Antibody edits against a glyoxalase-like domain

How can one binder suit a site that mixes proline-rich loop, exposed backbone and side chains of opposite charge? That is the problem posed by a glyoxalase-like domain-containing protein from Enterobacterales. All structures and binding outcomes here are computer predictions, not measurements.

Target sequence: MSVTGIEKLEFGVDDLTHCARFMRDFGLAGDASGQRFTTLSGARVELNPIHSPDLPPAFEAGNTLRRMTWGVADRAALDALRPKLSRQPAFREIDGALECQDPNGMTLRVQVTQTSRGDAER

Starting antibody Fv: VH: DVQLVESGGGLVQPGGSLRLSCTVSGITSSNYPMTWVRQAPGKGLEYIGYIEGNGRTDYADSVKGRFTISKDTSKNTVYLQMNSLRAEDTAVYYCAREYSGMRGLALWGQGTLVTVSS VL: DIQMTQSPSTLSASVGDRVTITCQSSQNLDNNGYLSWYQQKPGKAPKLLIYWTNKLQSGVPSRFSGSGSGTEFTLTISSLQPDDFATYYCAGSYNTIRYTFGQGTKLEIK

Folding the sequences together gives this model.
Amino acid sequence: MSVTGIEKLEFGVDDLTHCARFMRDFGLAGDASGQRFTTLSGARVELNPIHSPDLPPAFEAGNTLRRMTWGVADRAALDALRPKLSRQPAFREIDGALECQDPNGMTLRVQVTQTSRGDAER
Amino acid sequence: DVQLVESGGGLVQPGGSLRLSCTVSGITSSNYPMTWVRQAPGKGLEYIGYIEGNGRTDYADSVKGRFTISKDTSKNTVYLQMNSLRAEDTAVYYCAREYSGMRGLALWGQGTLVTVSS
Amino acid sequence: DIQMTQSPSTLSASVGDRVTITCQSSQNLDNNGYLSWYQQKPGKAPKLLIYWTNKLQSGVPSRFSGSGSGTEFTLTISSLQPDDFATYYCAGSYNTIRYTFGQGTKLEIK
């Protein structure tokens, strides 16, 4: 049972251009879309339109973090978490990942780690 | 501003084949899962199957082995290949999806009619 | 697979009435299961009303509400309006995005 770290943060925002400019100025490497950014450790930050159907429901109004994705070491670690997370609100399994809400209504996603160190490390 | 549009419906003879398309427009990820649901004339809604972003599929027993769901992520399109069609497959076919993190089909296309008749 | 049994099949009511539609699942949904409610008008696609058993979808009037747990769930319209003439469906889901629909309830307004 081991969490390896944060894989992705997904934000819902009204002004994608302004927020994307901030992320670049902050030092994140952007992709061609200008909406997806990467840290040096490989974690990702994504900006989405605030009403995007790709974002889970907001638990409060405004421009907020909408989903936090965590990594675990392997499939066995993920499977060990399933019975524990399945008791949480809004639990579901999709694309081989587990999702639920934490006690504050924040959407959490847990997946086998996919950061750049996950395929070549040993 | 995300829309789903089904196409490819029409008249087909029993035993025939038809491919339906569900095209996604608007600002969205192309890899979000898609569900197919059908409705026979005057009848209720029937789950057909889904495809996940990673390509994994599921099918209702009534269509398993005859229908195949696939996707072309470069075209933002999900397909429903229907083979060995029978009269009971006559229905309006919808594609639908959840908003992420929800347990409910919030987005629906307009539907496309498939008629299986001699 | 879960089965969803919906009642009544047809319901007649007047504007202003409180109406209740019931849905029962063949499996307890308390853990890893949820229920959603849909409205469908003739010639139109279904419209999501309620998700997660009791959460109102954005843009849906507050006169709609959902409740229930275990195997029994209800959709309530607190004061029926002319626009509410439609067929209503429940749908059960469990751990995945696979859905099973109830048979439908046709709500006739007089």

Numbering is sequential along each chain. Each variant is compared with the baseline, the best design so far, and its edits are dropped unless it becomes the new baseline.

1. Q: Heavy-chain Tyr32 grazes target Asp54, heavy-chain Glu52 hydrogen-bonds to target Asp95's backbone, and heavy-chain Gly101 lies near target Pro56 and Pro57. What do Tyr32Pro, Glu52Arg and Gly101Ile do? A: The variant ranks far lower, with no reliable binding geometry. Arginine might suit the nearby aspartate, but the isoleucine may lack room.

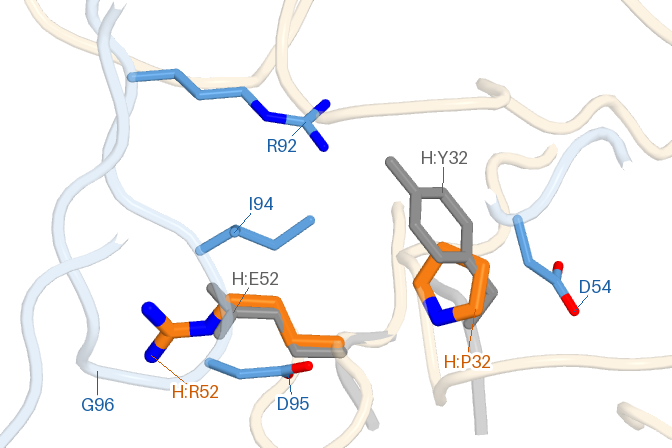
Heavy-chain Glu52Arg and Tyr32Pro are overlaid on the baseline pose near target Asp54 and Asp95, with old side chains gray, new ones orange and target residues blue. In every panel, a dashed line is a polar contact in that particular model; the discussion ignores those that don't recur across predictions.

2. Q: Heavy-chain Gly53 hydrogen-bonds through its backbone to target Asp95, while heavy-chain Arg103 bonds to target Phe91's backbone and rests against target Arg92. How do Gly53Asn and Arg103Gln fare? A: Computed binding goes up, and this becomes the baseline. Asparagine keeps the backbone bond, glutamine retains only the packing, and light-chain Ile97 gains contact with target Ile94. Removing a positive charge beside target Arg92 plausibly helps, though neither edit is tested alone.

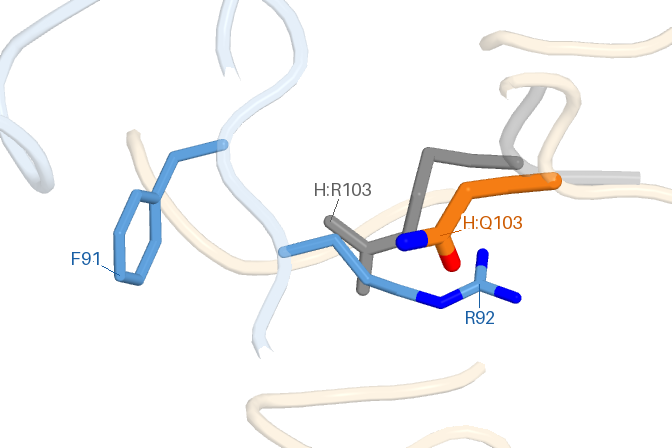
Heavy-chain Arg103Gln is shown with target Phe91 and Arg92.

3. Q: Heavy-chain Tyr99 touches target Pro53, heavy-chain Gln103 touches target Arg92, and light-chain Ile97 meets target Arg92 and Ile94. What follows from Tyr99Ile, Gln103Asn and Ile97Tyr? A: The predicted effect is negative. Those contacts persist and asparagine adds a hydrogen bond to target Arg92, but heavy-chain Ser100 loses target Asp54 and Arg67. That rearrangement may outweigh the gain.

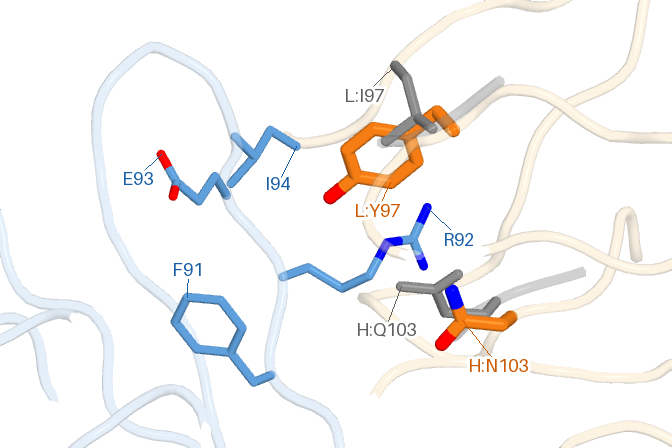
Light-chain Ile97Tyr and heavy-chain Gln103Asn appear beside target Arg92 and Ile94.

4. Q: Heavy-chain Ser100 hydrogen-bonds to target Pro53, Asp54 and Arg67, heavy-chain Gln103 touches target Arg92, and light-chain Tyr51 brushes target Pro57. What about Ser100Ile, Gln103Tyr and Tyr51Leu? A: This variant scores far below the baseline and cannot be placed reliably. Isoleucine lacks serine's small size and hydroxyl group, which is one possible cause.

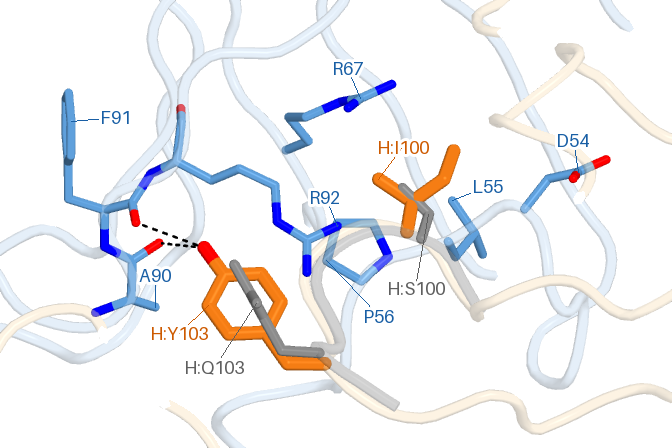
Heavy-chain Ser100Ile and Gln103Tyr are drawn with target Asp54, Arg67 and Arg92.

5. Q: Heavy-chain Ser30 has no steady contact, heavy-chain Gly101 skims target Pro56, Pro57 and Glu99, and heavy-chain Leu107 meets target Pro53. How do Ser30Pro, Gly101Val and Leu107Tyr rank? A: They rank much lower, and the pose is uncertain. As with isoleucine earlier, a branched side chain may not fit in glycine's place, although both came with other edits.

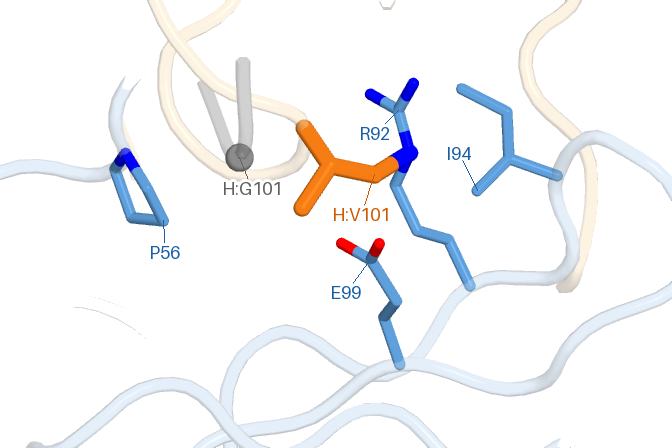
Heavy-chain Gly101Val is shown among target Pro56, Arg92 and Glu99.

6. Q: Heavy-chain Ile27 touches target Pro49, heavy-chain Asn53 bonds to target Asp95, and light-chain Tyr34 covers target Ala90 while bonding to target Phe91's backbone. What do Ile27Leu, Asn53Asp and Tyr34Asp do? A: Computed binding goes down. The leucine and light-chain aspartate make no steady contact, while heavy-chain Asp53 keeps its backbone bond but sits near a like charge. Lost packing and repulsion could both contribute.

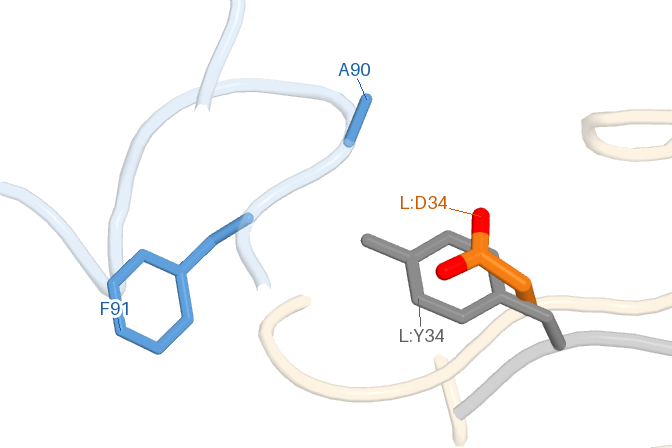
Light-chain Tyr34Asp appears with target Ala90 and Phe91.

7. Q: Heavy-chain Glu98 forms a salt bridge with target Arg92, heavy-chain Tyr99 meets target Pro53, and light-chain Ile97 touches target Arg92 and Ile94. How do Glu98Asp, Tyr99Phe and Ile97Met fare? A: These conservative edits are predicted to be severely damaging. No dependable pose shows why, though the shorter aspartate might fail to reach its partner.

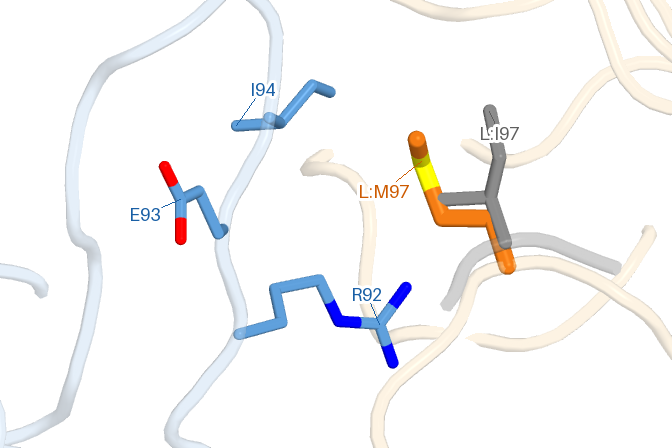
Light-chain Ile97Met is drawn beside target Arg92, Glu93 and Ile94.

8. Q: Heavy-chain Asn53 bonds through its backbone to target Asp95, while light-chain Ser93 and Asn95 in CDR-L3 lack steady contacts. What follows from Asn53Gly, Ser93Asp and Asn95Gly? A: The variant ranks higher and becomes the baseline. The restored heavy-chain glycine keeps its bond, light-chain Gly95 grazes the target, and light-chain Asp93 forms a salt bridge with target Arg92. Heavy-chain Gln103 also gains target Ala90. The new charge pair is a likely contributor, but is not tested alone.

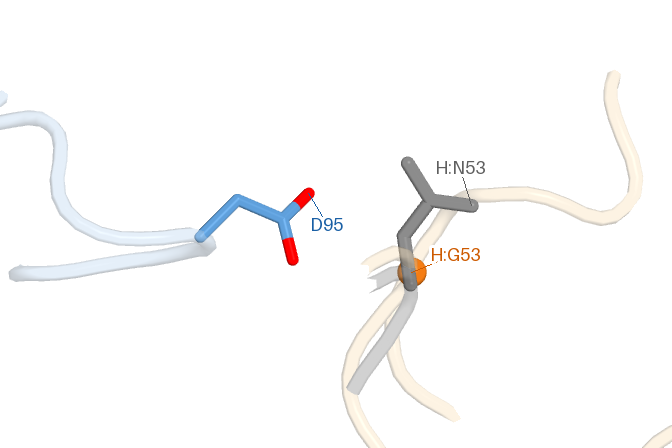
Heavy-chain Asn53Gly is shown with target Asp95.

9. Q: Heavy-chain Ser29 bonds through its backbone to target Asp54, heavy-chain Met102 rests on target Pro57, and light-chain Gly95 brushes target Arg92 and Glu93. What about Ser29Gly, Met102Ile and Gly95Asn? A: The predicted effect is positive, and these edits enter the baseline. The new glycine loses contact, isoleucine stays on target Pro57, and the restored asparagine meets target Phe91. Better packing may offset the lost bond.

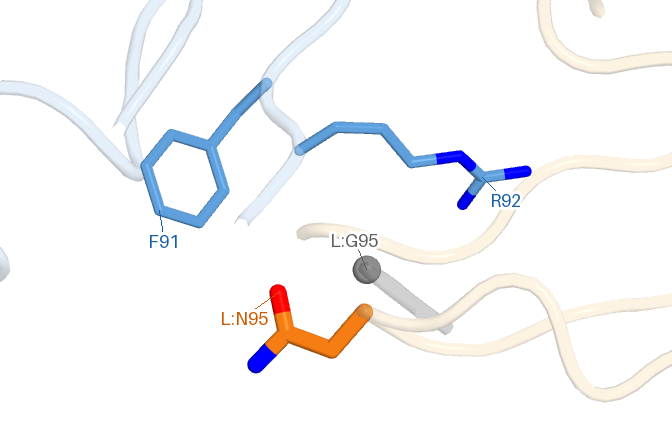
Light-chain Gly95Asn appears beside target Phe91 and Arg92.

10. Q: Heavy-chain Arg97 pairs with target Asp54 and bonds to target Pro53, heavy-chain Gln103 bonds to the backbone of target Ala90 and Phe91, and light-chain Ile97 touches target Arg92 and Ile94. What do heavy-chain Arg97Phe and Gln103Asp do with light-chain Ile97Trp? A: Computed binding goes down sharply, leaving no trustworthy pose. Phenylalanine cannot form the salt bridge, and tryptophan may crowd the target strand.

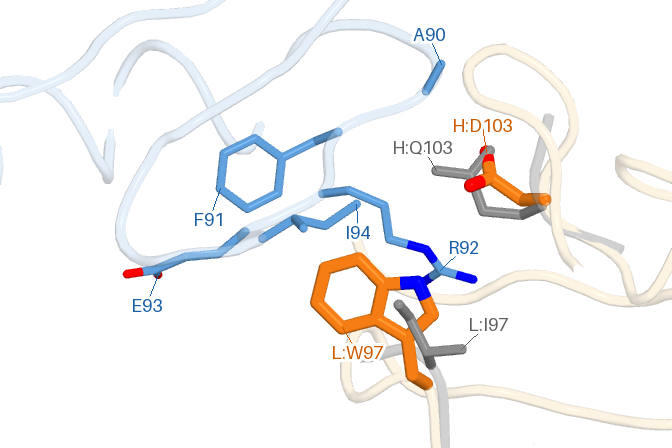
Heavy-chain Gln103Asp and light-chain Ile97Trp are overlaid on the baseline pose near target Ala90, Arg92 and Ile94.

11. Q: Heavy-chain Glu52 bonds to target Asp95's backbone, heavy-chain Ile102 meets target Pro57, and light-chain Thr96 bonds through its backbone to target Arg92. How do Glu52Leu, Ile102Leu and Thr96Ser fare? A: They score far below the baseline, with contacts unresolved. Leucine removes a like charge near target Asp95, but glutamate's hydrogen bond may matter more.

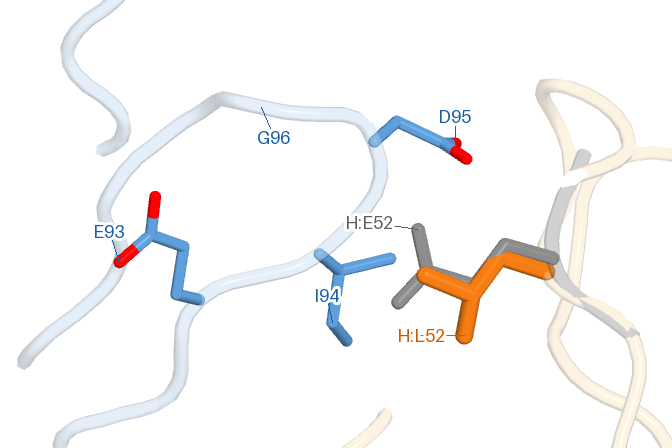
Heavy-chain Glu52Leu is overlaid on the baseline pose near target Ile94 and Asp95.

12. Q: Heavy-chain Arg97 and Tyr99 both lie against target Pro53, and the arginine pairs with target Asp54. What follows from Arg97Tyr and Tyr99Ile? A: The predicted effect is strongly negative. Both still touch the proline, but a hydrogen bond replaces the salt bridge, and heavy-chain positions 97 and 100 lose their bonds to target Pro53's backbone. Packing alone seems insufficient on this loop.

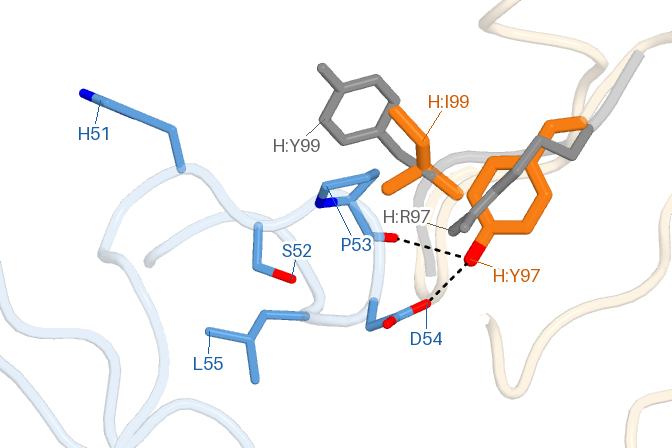
Heavy-chain Arg97Tyr and Tyr99Ile are drawn with target Pro53 and Asp54.

13. Q: At the same heavy-chain positions, facing target Pro53 and Asp54, how do Arg97Asn and Tyr99Leu rank? A: The pair ranks far lower and yields no convincing pose. Asparagine lacks arginine's charge and reach, and leucine offers proline no aromatic face, so either loss could matter.

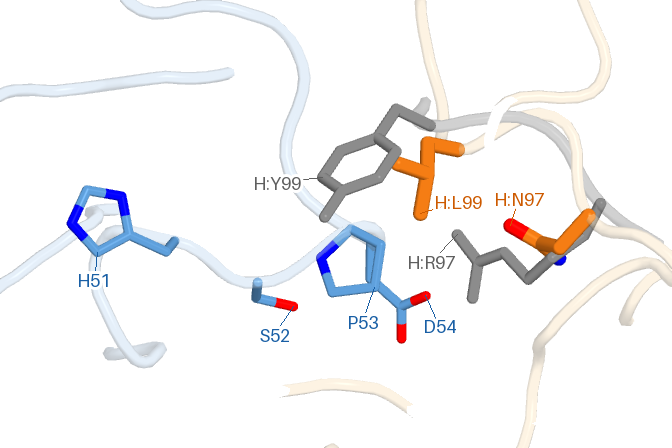
Heavy-chain Arg97Asn and Tyr99Leu are overlaid on the baseline pose near target Pro53 and Asp54.

14. Q: Heavy-chain Glu52 bonds to the target backbone at Asp95, heavy-chain Gln103 does so at Ala90 and Phe91, and light-chain Ile97 touches target Arg92 and Ile94. What about Glu52Leu, Gln103Phe and Ile97Ala? A: The combination is predicted to be highly damaging, and its placement is uncertain. Nonpolar side chains cannot make those bonds, and alanine probably leaves a gap.

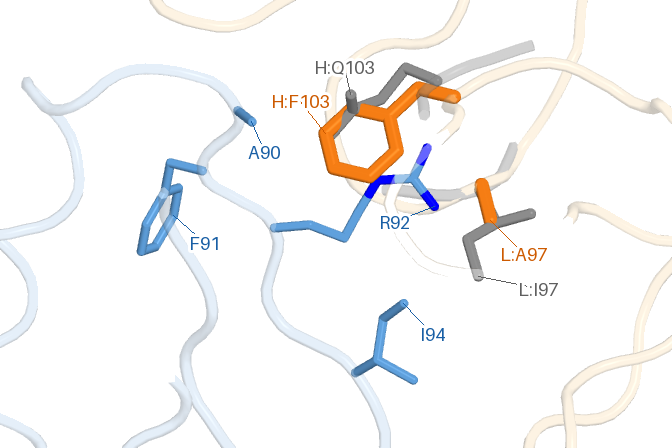
Heavy-chain Gln103Phe and light-chain Ile97Ala appear with target Ala90, Phe91, Arg92 and Ile94.

15. Q: Heavy-chain Pro33 rests on target Ile94, while heavy-chain Glu52 and Asn54 in CDR-H2 hydrogen-bond to target Asp95. What do Pro33Phe, Glu52Asn and Asn54Lys do? A: Computed binding goes down steeply, with no reliable pose. The charges look more complementary, so disrupted shape or hydrogen bonding may be responsible.

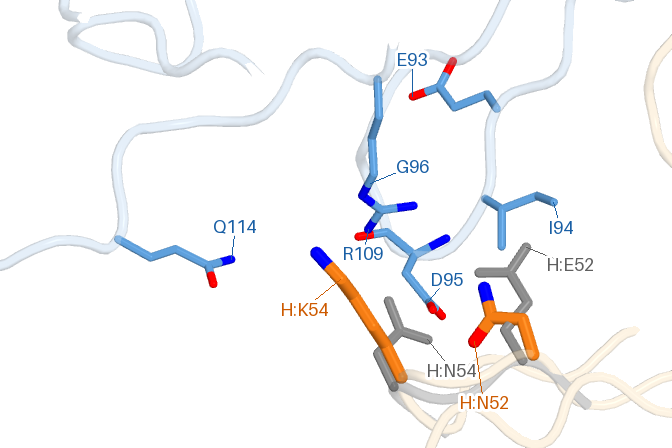
Heavy-chain Asn54Lys and Glu52Asn are overlaid on the baseline pose near target Glu93, Ile94 and Asp95.

16. Q: Light-chain Trp52 covers target Ala90, light-chain Asp93 pairs with target Arg92, and light-chain Thr96 bonds through its backbone to that arginine. How do Trp52Val, Asp93Tyr and Thr96Val fare? A: The variant scores below the baseline. Both valines lose those contacts, tyrosine substitutes a hydrogen bond for the salt bridge, and heavy-chain Gln103 loses its bonds to target backbone. Gains elsewhere apparently do not compensate.

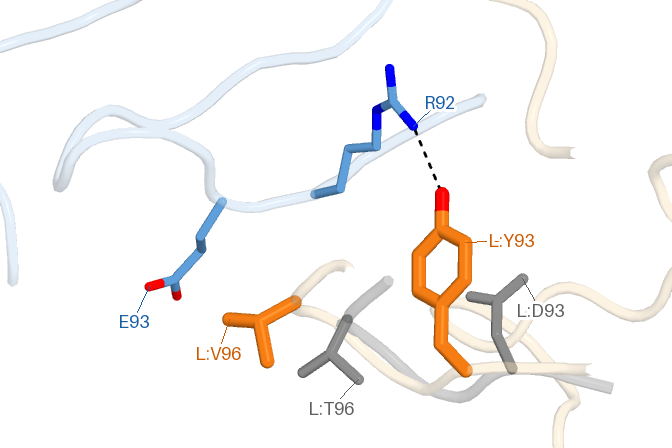
Light-chain Asp93Tyr and Thr96Val are shown with target Arg92 and Glu93.

Variant 9 is the best overall, ranking far higher than the start with a confidently predicted interface. Its net edits are heavy-chain Ser29Gly, Met102Ile and Arg103Gln, plus light-chain Ser93Asp.

Final design: VH: DVQLVESGGGLVQPGGSLRLSCTVSGITGSNYPMTWVRQAPGKGLEYIGYIEGNGRTDYADSVKGRFTISKDTSKNTVYLQMNSLRAEDTAVYYCAREYSGIQGLALWGQGTLVTVSS VL: DIQMTQSPSTLSASVGDRVTITCQSSQNLDNNGYLSWYQQKPGKAPKLLIYWTNKLQSGVPSRFSGSGSGTEFTLTISSLQPDDFATYYCAGDYNTIRYTFGQGTKLEIK

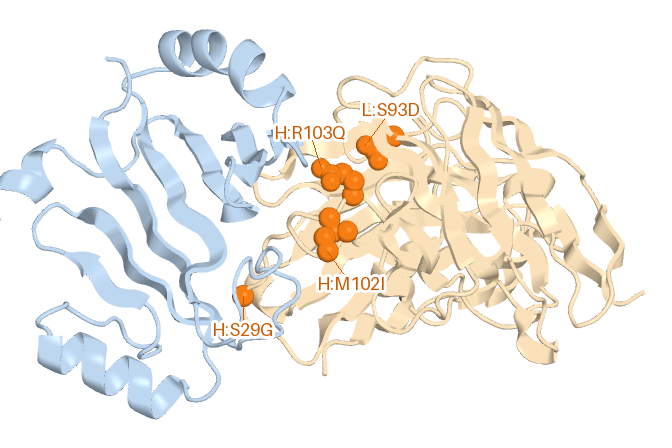
The final complex shows the target in pale blue and the binder in pale orange, with side chains that differ from the start as orange spheres.

Because edits came in groups, preferences at single positions are inferences. Along the target loop from Pro53 to Pro57, the predictions favor a heavy-chain CDR-H3 with positive Arg97, aromatic Tyr99, small polar Ser100, compact Gly101 and hydrophobic Ile102. Around target Arg92, they favor acidic heavy-chain Glu98 and light-chain Asp93, with neutral heavy-chain Gln103 bonding to nearby backbone.

Target Ala90 suits the aromatic light-chain Tyr34 and Trp52, target Ile94 suits heavy-chain Pro33 and light-chain Ile97, and target Asp95 takes hydrogen bonds from heavy-chain Glu52, Gly53 and Asn54. The predictions argue against adding bulk at heavy-chain positions 100 and 101, giving up salt bridges, or replacing heavy-chain Glu52 on the basis of charge alone.